A binder for this site on a ComF family protein from Macrococcus brunensis faces a problem of mixed chemistry. The mostly helical surface sets greasy side chains beside charged ones, and covering the former risks cutting the latter off from water.

Target sequence: MHQYFQPLDRIQVLFDYNDFMKEVIHAYKGRGDIKLAQIFAYLLRGHVSYMKSFDAVIALPTSAEKLKTRGFSQMEEILSHLPVTLCHSLTMASRIKQSELTKKERLKQVNPFTVSSQVHGRVLLIDDIYTTGLTVHHAAEILRSQGVHTVEVLALARP

Starting binder, 65 residues: MFNEIAKDFFILFLEIIKDSETKKELRKIYEESDEYEEFARKVREKYGDDEKINEFLKMFPKISQ

Co-folded model of the target and the binder:
């Protein structure tokens, strides 16, 4: 049994990933503008009570490329403008082991996350773009190995 | 009449629009409109076939209202 993950408990997607949304997100990533973060935070303001119902809220790094370019998660900047406390226990593993991997298949099967501190209960993962779900499922897998029993996802957009 | 976040979003939207004449007209409509419905109606009258403008109009009331 390969390629199968435990189902996520819930997935919510807020916007369509259309040409307009692509340009908005691209503009934000290229500029790193605090005003753009405030705009997205304002769009998310109706979900604050939902976010607060979880034991932990984790902003996922969107890709290693963005972490290398910006040094932080775009979603962390957005959520910093909301009255929601973020959990930082989930981090991405070093890229050193990636140079030892020989094939895409190994990379697809290697979970990039580690847990730096204990997380329990119900966790909400927040992501900007939900594509294949691989990143989210890897995060959920690690969190469940730590005793988390509920993993839900809130994403800005999905293709 | 629009809040500051709505103004910032409109400015972002103008930066995405490539055509300078469209930008000028959208800015004019924004400045002369007192509320979302007036703004949206005038924009649709001129640009109702423009996909990006229509998508912006779908998001804008979530911010401006």
């Amino acid at each position: 049994m390969h390629q199968y993950f435990q189902p996520l408990d819930r997935i919510q997607v807020l916007f369509d990933y259309n040409d307009f949304m692509k340009e908005v997100i691209h503009a934000y990533k290229g500029r790193g503008d605090i005003k753009l973060a405030q705009i997205f935070a304002y769009l998310l303001r109706g979900h604050v009570s939902y976010m607060k119902s979880f034991d932990a809220v984790i902003a996922l790094p969107t890709s290693a490329e963005k972490l290398k370019t910006r040094g932080f998660s775009q979603m962390e900047e957005i959520l910093s403008h909301l009255p929601v406390t973020l959990c930082h226990s989930l981090t991405m593993a070093s890229r050193i082991k990636q140079s030892e991997l020989t094939k895409k298949e190994r990379l697809k099967q290697v979970n990039p996350f580690t847990v730096s501190s204990q997380v329990h209960g119900r966790v909400l993962l927040i992501d900007d773009i939900y594509t294949t779900g691989l990143t989210v499922h890897h995060a959920a897998e690690i969190l469940r190995s730590q005793g988390v029993h509920t993993v839900e996802v809130l994403a800005l957009a999905r293709p | 009449m629009f809040n500051e976040i709505a103004k910032d979003f409109f400015i972002l939207f103008l930066e995405i629009i490539k055509d300078s004449e469209t930008k000028k007209e959208l800015r004019k409509i924004y400045e002369e409109s007192d509320e979302y419905e007036e703004f949206a109606r005038k924009v649709r009258e001129k640009y109702g076939d423009d996909e990006k403008i229509n998508e912006f109009l779908k998001m804008f009331p979530k911010i401006s209202q």

Every structure and every verdict on binding here comes from computation, not experiment. Each candidate adds mutations to the parent, the best design so far, and replaces it only by outranking it. Mutations are always in the binder.

## Candidate 1

Problem: I5 lies against the target's I39 and Y42, K52 pairs with its E23, and E55 hydrogen-bonds to its N18. What does I5M+K52M+E55G do to affinity?

Solution: Raises it, by prediction, making this the parent. M5 keeps the same partners, M52 meets the target's D19, F20 and E23, and G55 largely withdraws. Binder K58 gains a salt bridge to target D16. Less charge around the target's F20 may help, though no mutation is isolated.

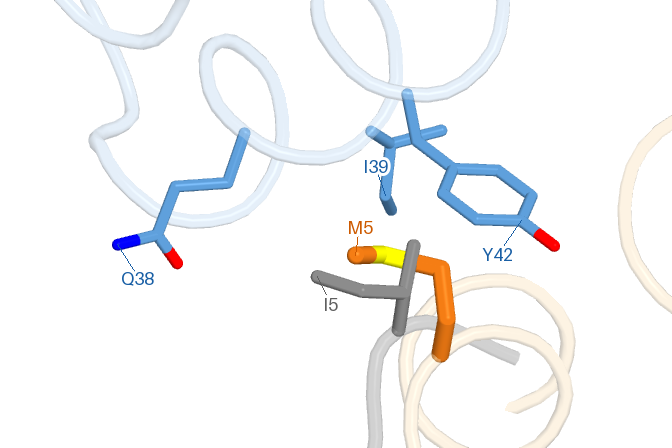
I5M beside target Q38, I39 and Y42, with the old side chain gray, the new one orange and target residues blue. The close-ups each come from a single predicted structure, whose polar contacts are dashed; a bond that most other predictions lack is treated as absent in the text.

## Candidate 2

Problem: F56 rests on the target's F20, K58 pairs with its D16, and Q65 grazes its Y42. Is F56I+K58I+Q65F positive, negative or null for affinity?

Solution: Strongly negative, the prediction says. No reliable complex emerges. Losing an aromatic contact and a salt bridge together could explain it.

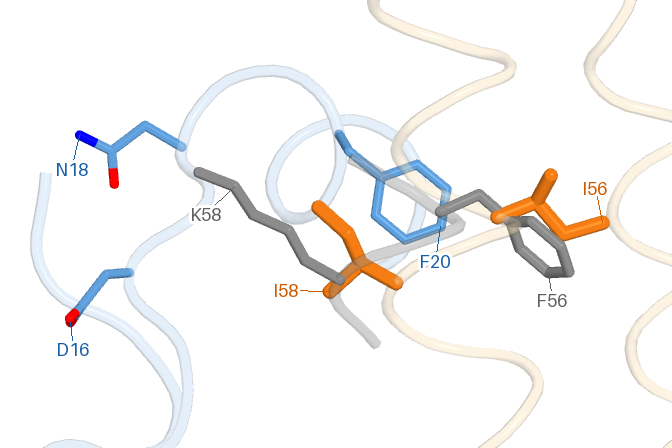
K58I and F56I near target D16, N18 and F20.

## Candidate 3

Problem: In helix 1, F13 and I16 both touch the target's F20, and I16 also its E23. Should I expect F13L+I16F to change binding?

Solution: Yes, for the better in the model, and this becomes the parent. L13 retains the target's F20, while F16 spans its F20, E23, V24 and A27. Moving the ring along the helix probably covers this patch more fully.

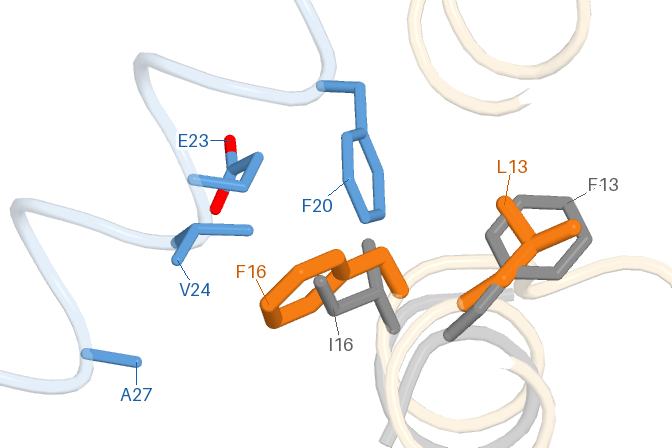
I16F and F13L with target F20, E23, V24 and A27.

## Candidate 4

Problem: L12 contacts the target's V24 and L36, I17 has no lasting partner, and K62 makes a backbone hydrogen bond to target R45. I need at least the parent's affinity. Does L12T+I17L+K62G clear that bar?

Solution: No, it is predicted to fall far short. T12 shifts to the target's I39, L17 and G62 hold nothing steadily, and the K58 salt bridge disappears. Glycine may loosen the binder's tail, but the blame cannot be assigned.

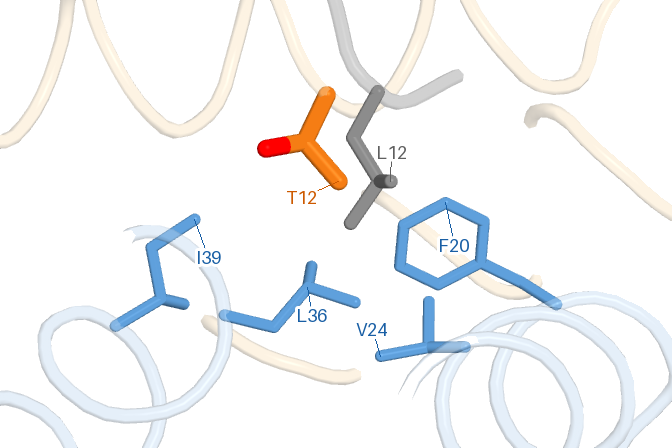
L12T among target F20, V24, L36 and I39.

## Candidate 5

Problem: F9 bridges the target's F20 and I39, while I17 and S64 lack regular partners. Does F9I+I17L+S64I cost any binding?

Solution: Yes, modelled binding drops. I9 meets the target's I39 and Y42, L17 reaches its F20, and I64 stays free. Binder D8, L12 and M59 all lose contacts, suggesting a less snug fit overall.

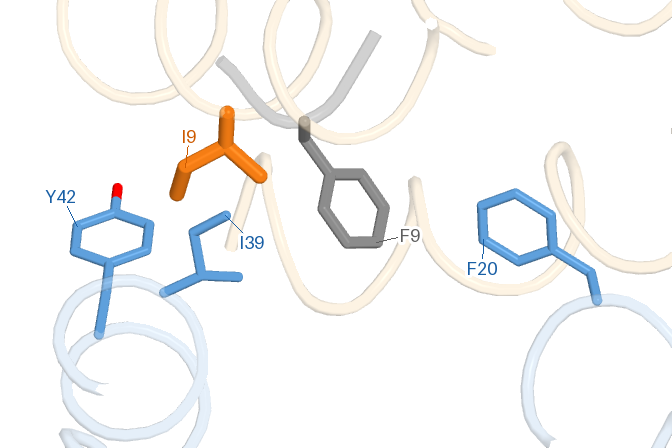
F9I with target F20, I39 and Y42.

## Candidate 6

Problem: I63, in the tail, leans on the target's Y42 and L43, while I17 has no settled contact. True or false: I17L+I63A binds less well than the parent.

Solution: True, and by a wide predicted margin. Neither new residue engages the target, although binder F9 gains target L43. The lost tail packing may contribute, but so may the change at 17.

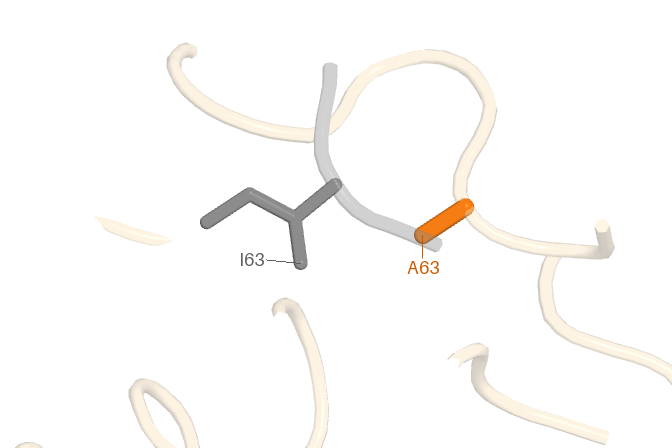
I63A, with the old binder laid onto the new pose and no target residue near enough to draw.

## Candidate 7

Problem: L12 touches the target's V24 and L36, F16 covers its F20-to-A27 patch, and G55 skims its N18 and F20. Tell me what L12Y+F16D+G55Y does to affinity.

Solution: It sharply lowers the computed affinity, leaving no dependable pose. Aspartate would face greasy residues and the target's acidic E23, and the tyrosines may crowd the interface.

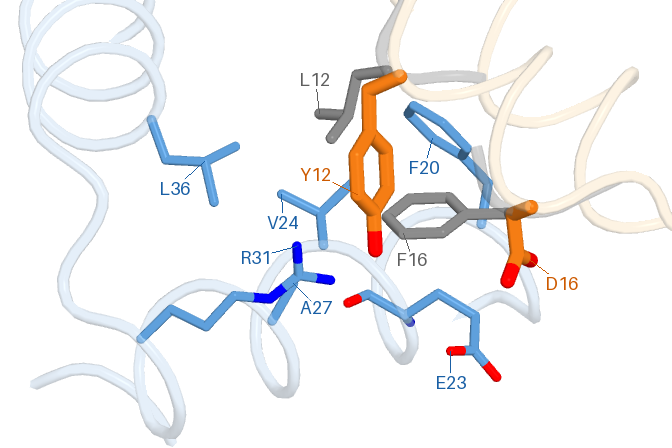
L12Y and F16D laid onto the parent's pose, near target F20, E23, V24, A27, R31 and L36.

## Candidate 8

Problem: D8 pairs with the target's K35, L13 touches its F20, and K62 bonds to its R45 through the backbone. How does D8N+L13P+K62Q rate for affinity?

Solution: Most likely very negative, as the model cannot settle on a complex. Proline lacks the backbone NH that a helix needs, so disruption of helix 1 is a reasonable suspicion.

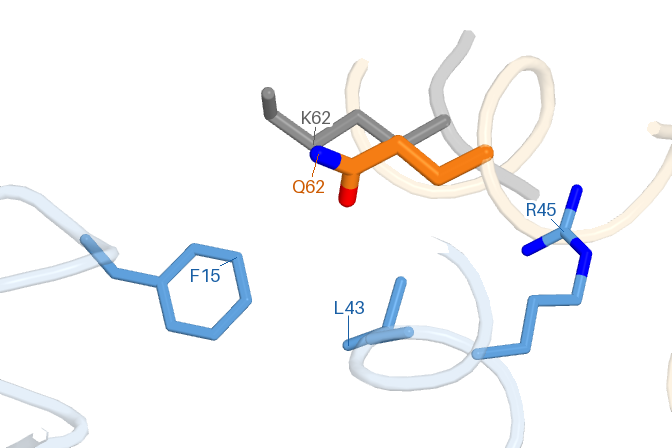
K62Q near target F15, L43 and R45.

## Candidate 9

Problem: N3 brushes the target's Y42, M52 lies across its D19, F20 and E23, and K58 pairs with its D16. Should N3V+M52I+K58W leave binding intact?

Solution: No, expect it to be much worse. The binder's placement becomes uncertain. Tryptophan cannot make the salt bridge, and branched isoleucine may fit less readily than flexible methionine.

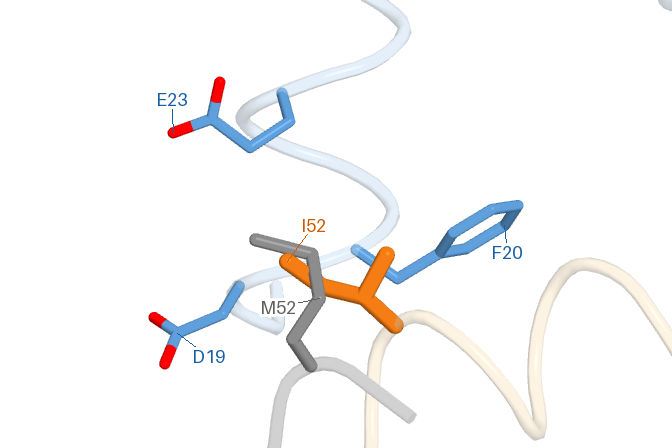
M52I beside target D19, F20 and E23.

## Candidate 10

Problem: F16 and M52 both contact the target's F20 and E23, and E51 sits near its like-charged D19. Is F16Q+E51Y+M52D at least as good as the parent?

Solution: No, it falls far below in the prediction, with no trustworthy pose. Two hydrophobic contacts turn polar, and D52 would probably be repelled by the target's D19 and E23.

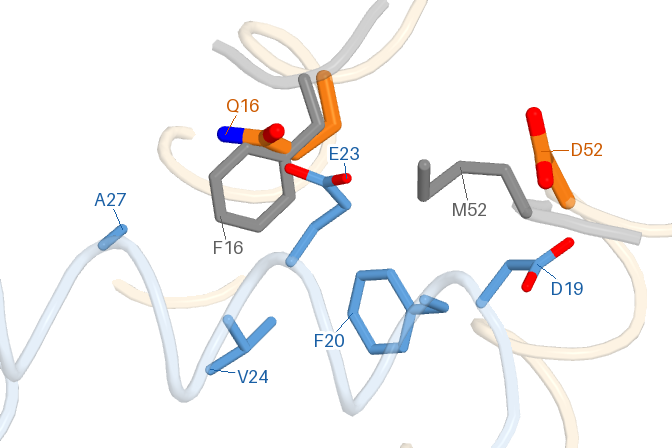
F16Q and M52D with target D19, F20, E23, V24 and A27.

## Candidate 11

Problem: F9 touches the target's F20 and I39, while E51 and M52 neighbor its D19. Does F9M+E51F+M52I cost us anything?

Solution: Yes, a great deal of predicted binding. No convincing complex forms, so removing a like charge is evidently not enough in this combination.

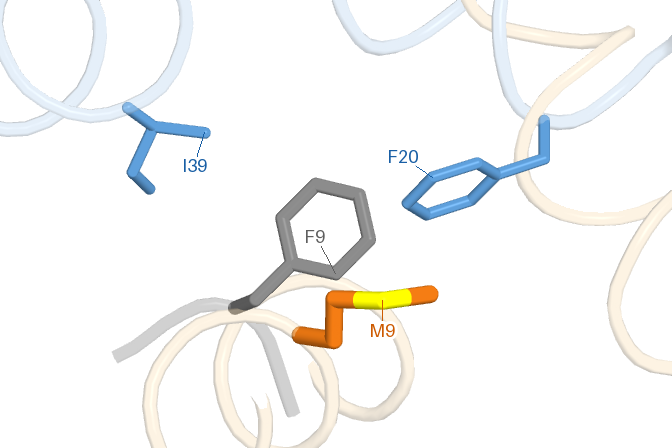
F9M laid onto the parent's pose, by target F20 and I39.

## Candidate 12

Problem: M5 rests on the target's I39 and Y42, with E51 and M52 again by its D19. True or false: M5E+E51I+M52I weakens binding.

Solution: True, severely so in the model, which finds no firm placement. Glutamate may suit that greasy spot poorly. M52I is also a suspect, having recurred in such losses, though never alone.

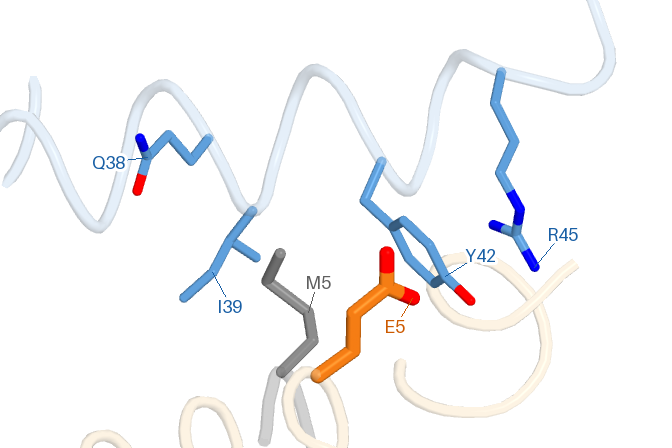
M5E laid onto the parent's pose, near target Q38, I39, Y42 and R45.

## Candidate 13

Problem: F9 contacts the target's F20 and I39, and I63 its Y42 and L43. What does F9I+I63A do to affinity?

Solution: Leaves it about unchanged, by computation, so the parent stays. Both new residues only graze the target's Y42, but binder L12 and F60 pick up its F20, perhaps compensating. This pair's tolerance casts suspicion on I17L, shared by candidates 4 to 6.

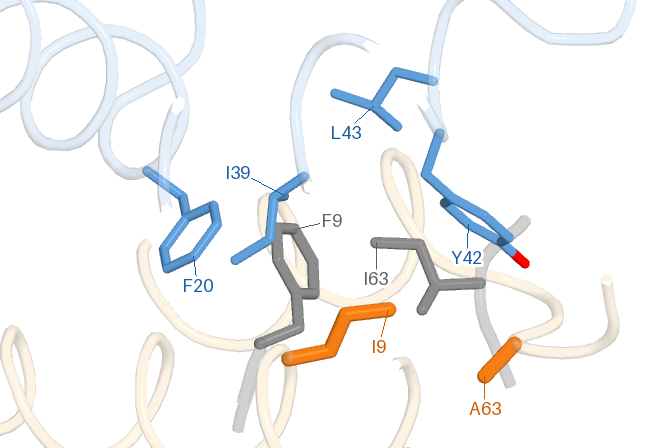
F9I and I63A with target F20, I39, Y42 and L43.

## Candidate 14

Problem: N3 and M5 lie by the target's Y42, and F16 covers its F20-to-A27 patch. Rate N3I+M5W+F16M as positive, negative or null.

Solution: Heavily negative, as predicted, and without a credible pose. All the replacements are hydrophobic, so shape probably matters: tryptophan may be too bulky, or methionine a poor substitute for a flat ring.

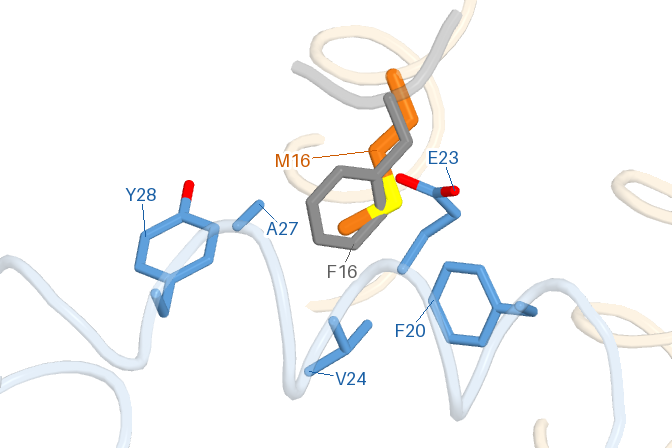
F16M with target F20, E23, V24, A27 and Y28.

## Candidate 15

Problem: F56 sits against the target's F20, and I63 against its Y42 and L43. Should I expect F56L+I63A to preserve binding or change it?

Solution: Change it, for the worse in the model. L56 still touches the target's F20, A63 disengages, and the D8 salt bridge goes. Since candidate 13 tolerates I63A, the lost ring at 56 may be the cost.

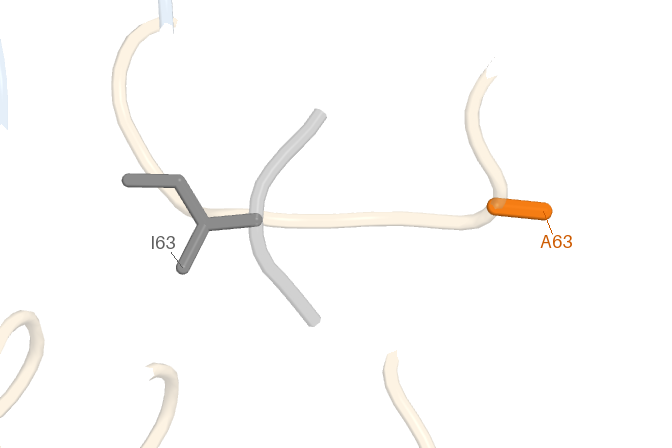
I63A, with the old binder overlaid on the new pose and no target residue within drawing range.

## Candidate 16

Problem: E51 is near the target's acidic D19, and Q65 just reaches its R45. Does E51K+Q65H measure up to the parent?

Solution: No, its predicted binding falls short. The charge reversal yields no salt bridge, and neither new residue holds a partner. The contacts do not explain the decline.

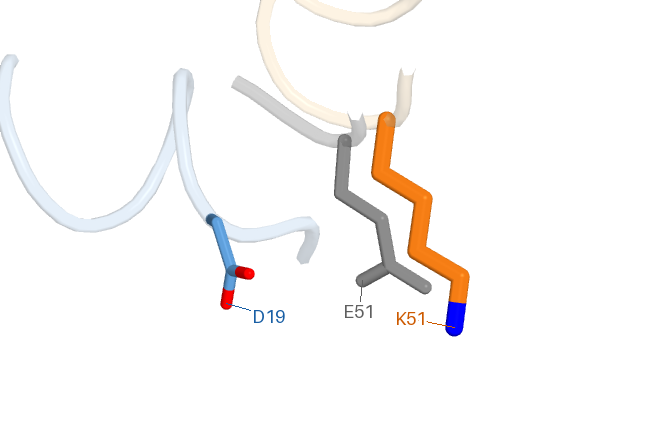
E51K and target D19.

## Candidate 17

Problem: D8 pairs with the target's K35, L12 contacts its V24 and L36, and I53 makes no regular contact. Does D8E+L12T+I53V cost any binding?

Solution: No, it gains predicted binding and becomes the parent. E8 only skims the target's K35, T12 meets its L36 and I39, and V53 stays clear. A smaller residue at 12 may let the helix settle, but L12T also appears in candidate 4, so context seems to matter.

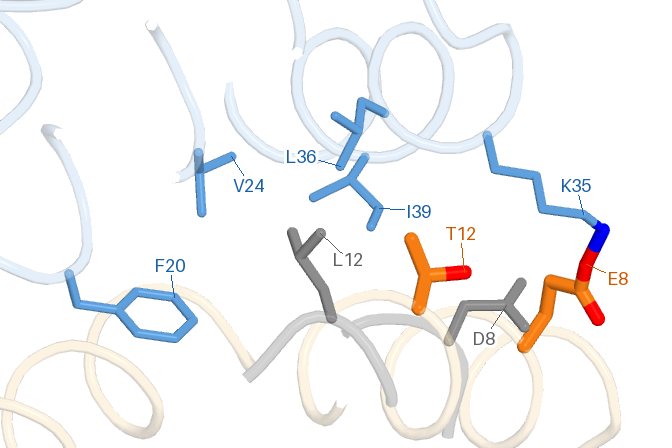
L12T and D8E with target F20, V24, K35, L36 and I39.

## What the target wants

Candidate 17 is the best overall, carrying the mutations of candidates 1 and 3 as well as its own. It ranks far above the start, with a confidently predicted interface.

Final sequence: MFNEMAKEFFITLLEFIKDSETKKELRKIYEESDEYEEFARKVREKYGDDEMVNGFLKMFPKISQ

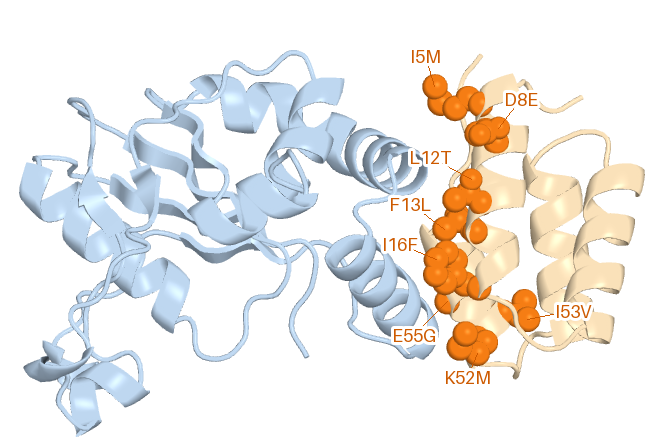
The final complex, with the target pale blue, the binder pale orange and side chains changed from the start as orange spheres.

The predictions favor a hydrophobic collar around the target's F20, made from binder L13, F16, I17, M52, F56 and M59. They prefer aromatic rings at 16 and 56, flexible methionine at 52 and the original isoleucine at 17, although these preferences come from combined mutations.

Along the target's L36-to-L43 stretch, they favor moderate-sized, largely nonpolar side chains: binder M5, F9 and T12, joined by P61 and I63 in the tail. Positions 9 and 63 can shrink together at little apparent cost. At the rim, the best design keeps binder K58 paired with target D16, while the salt bridge to target K35 appears dispensable.

The predictions argue against acidic residues at binder positions 5, 16 and 52, proline within helix 1, and added bulk or grease without regard to shape.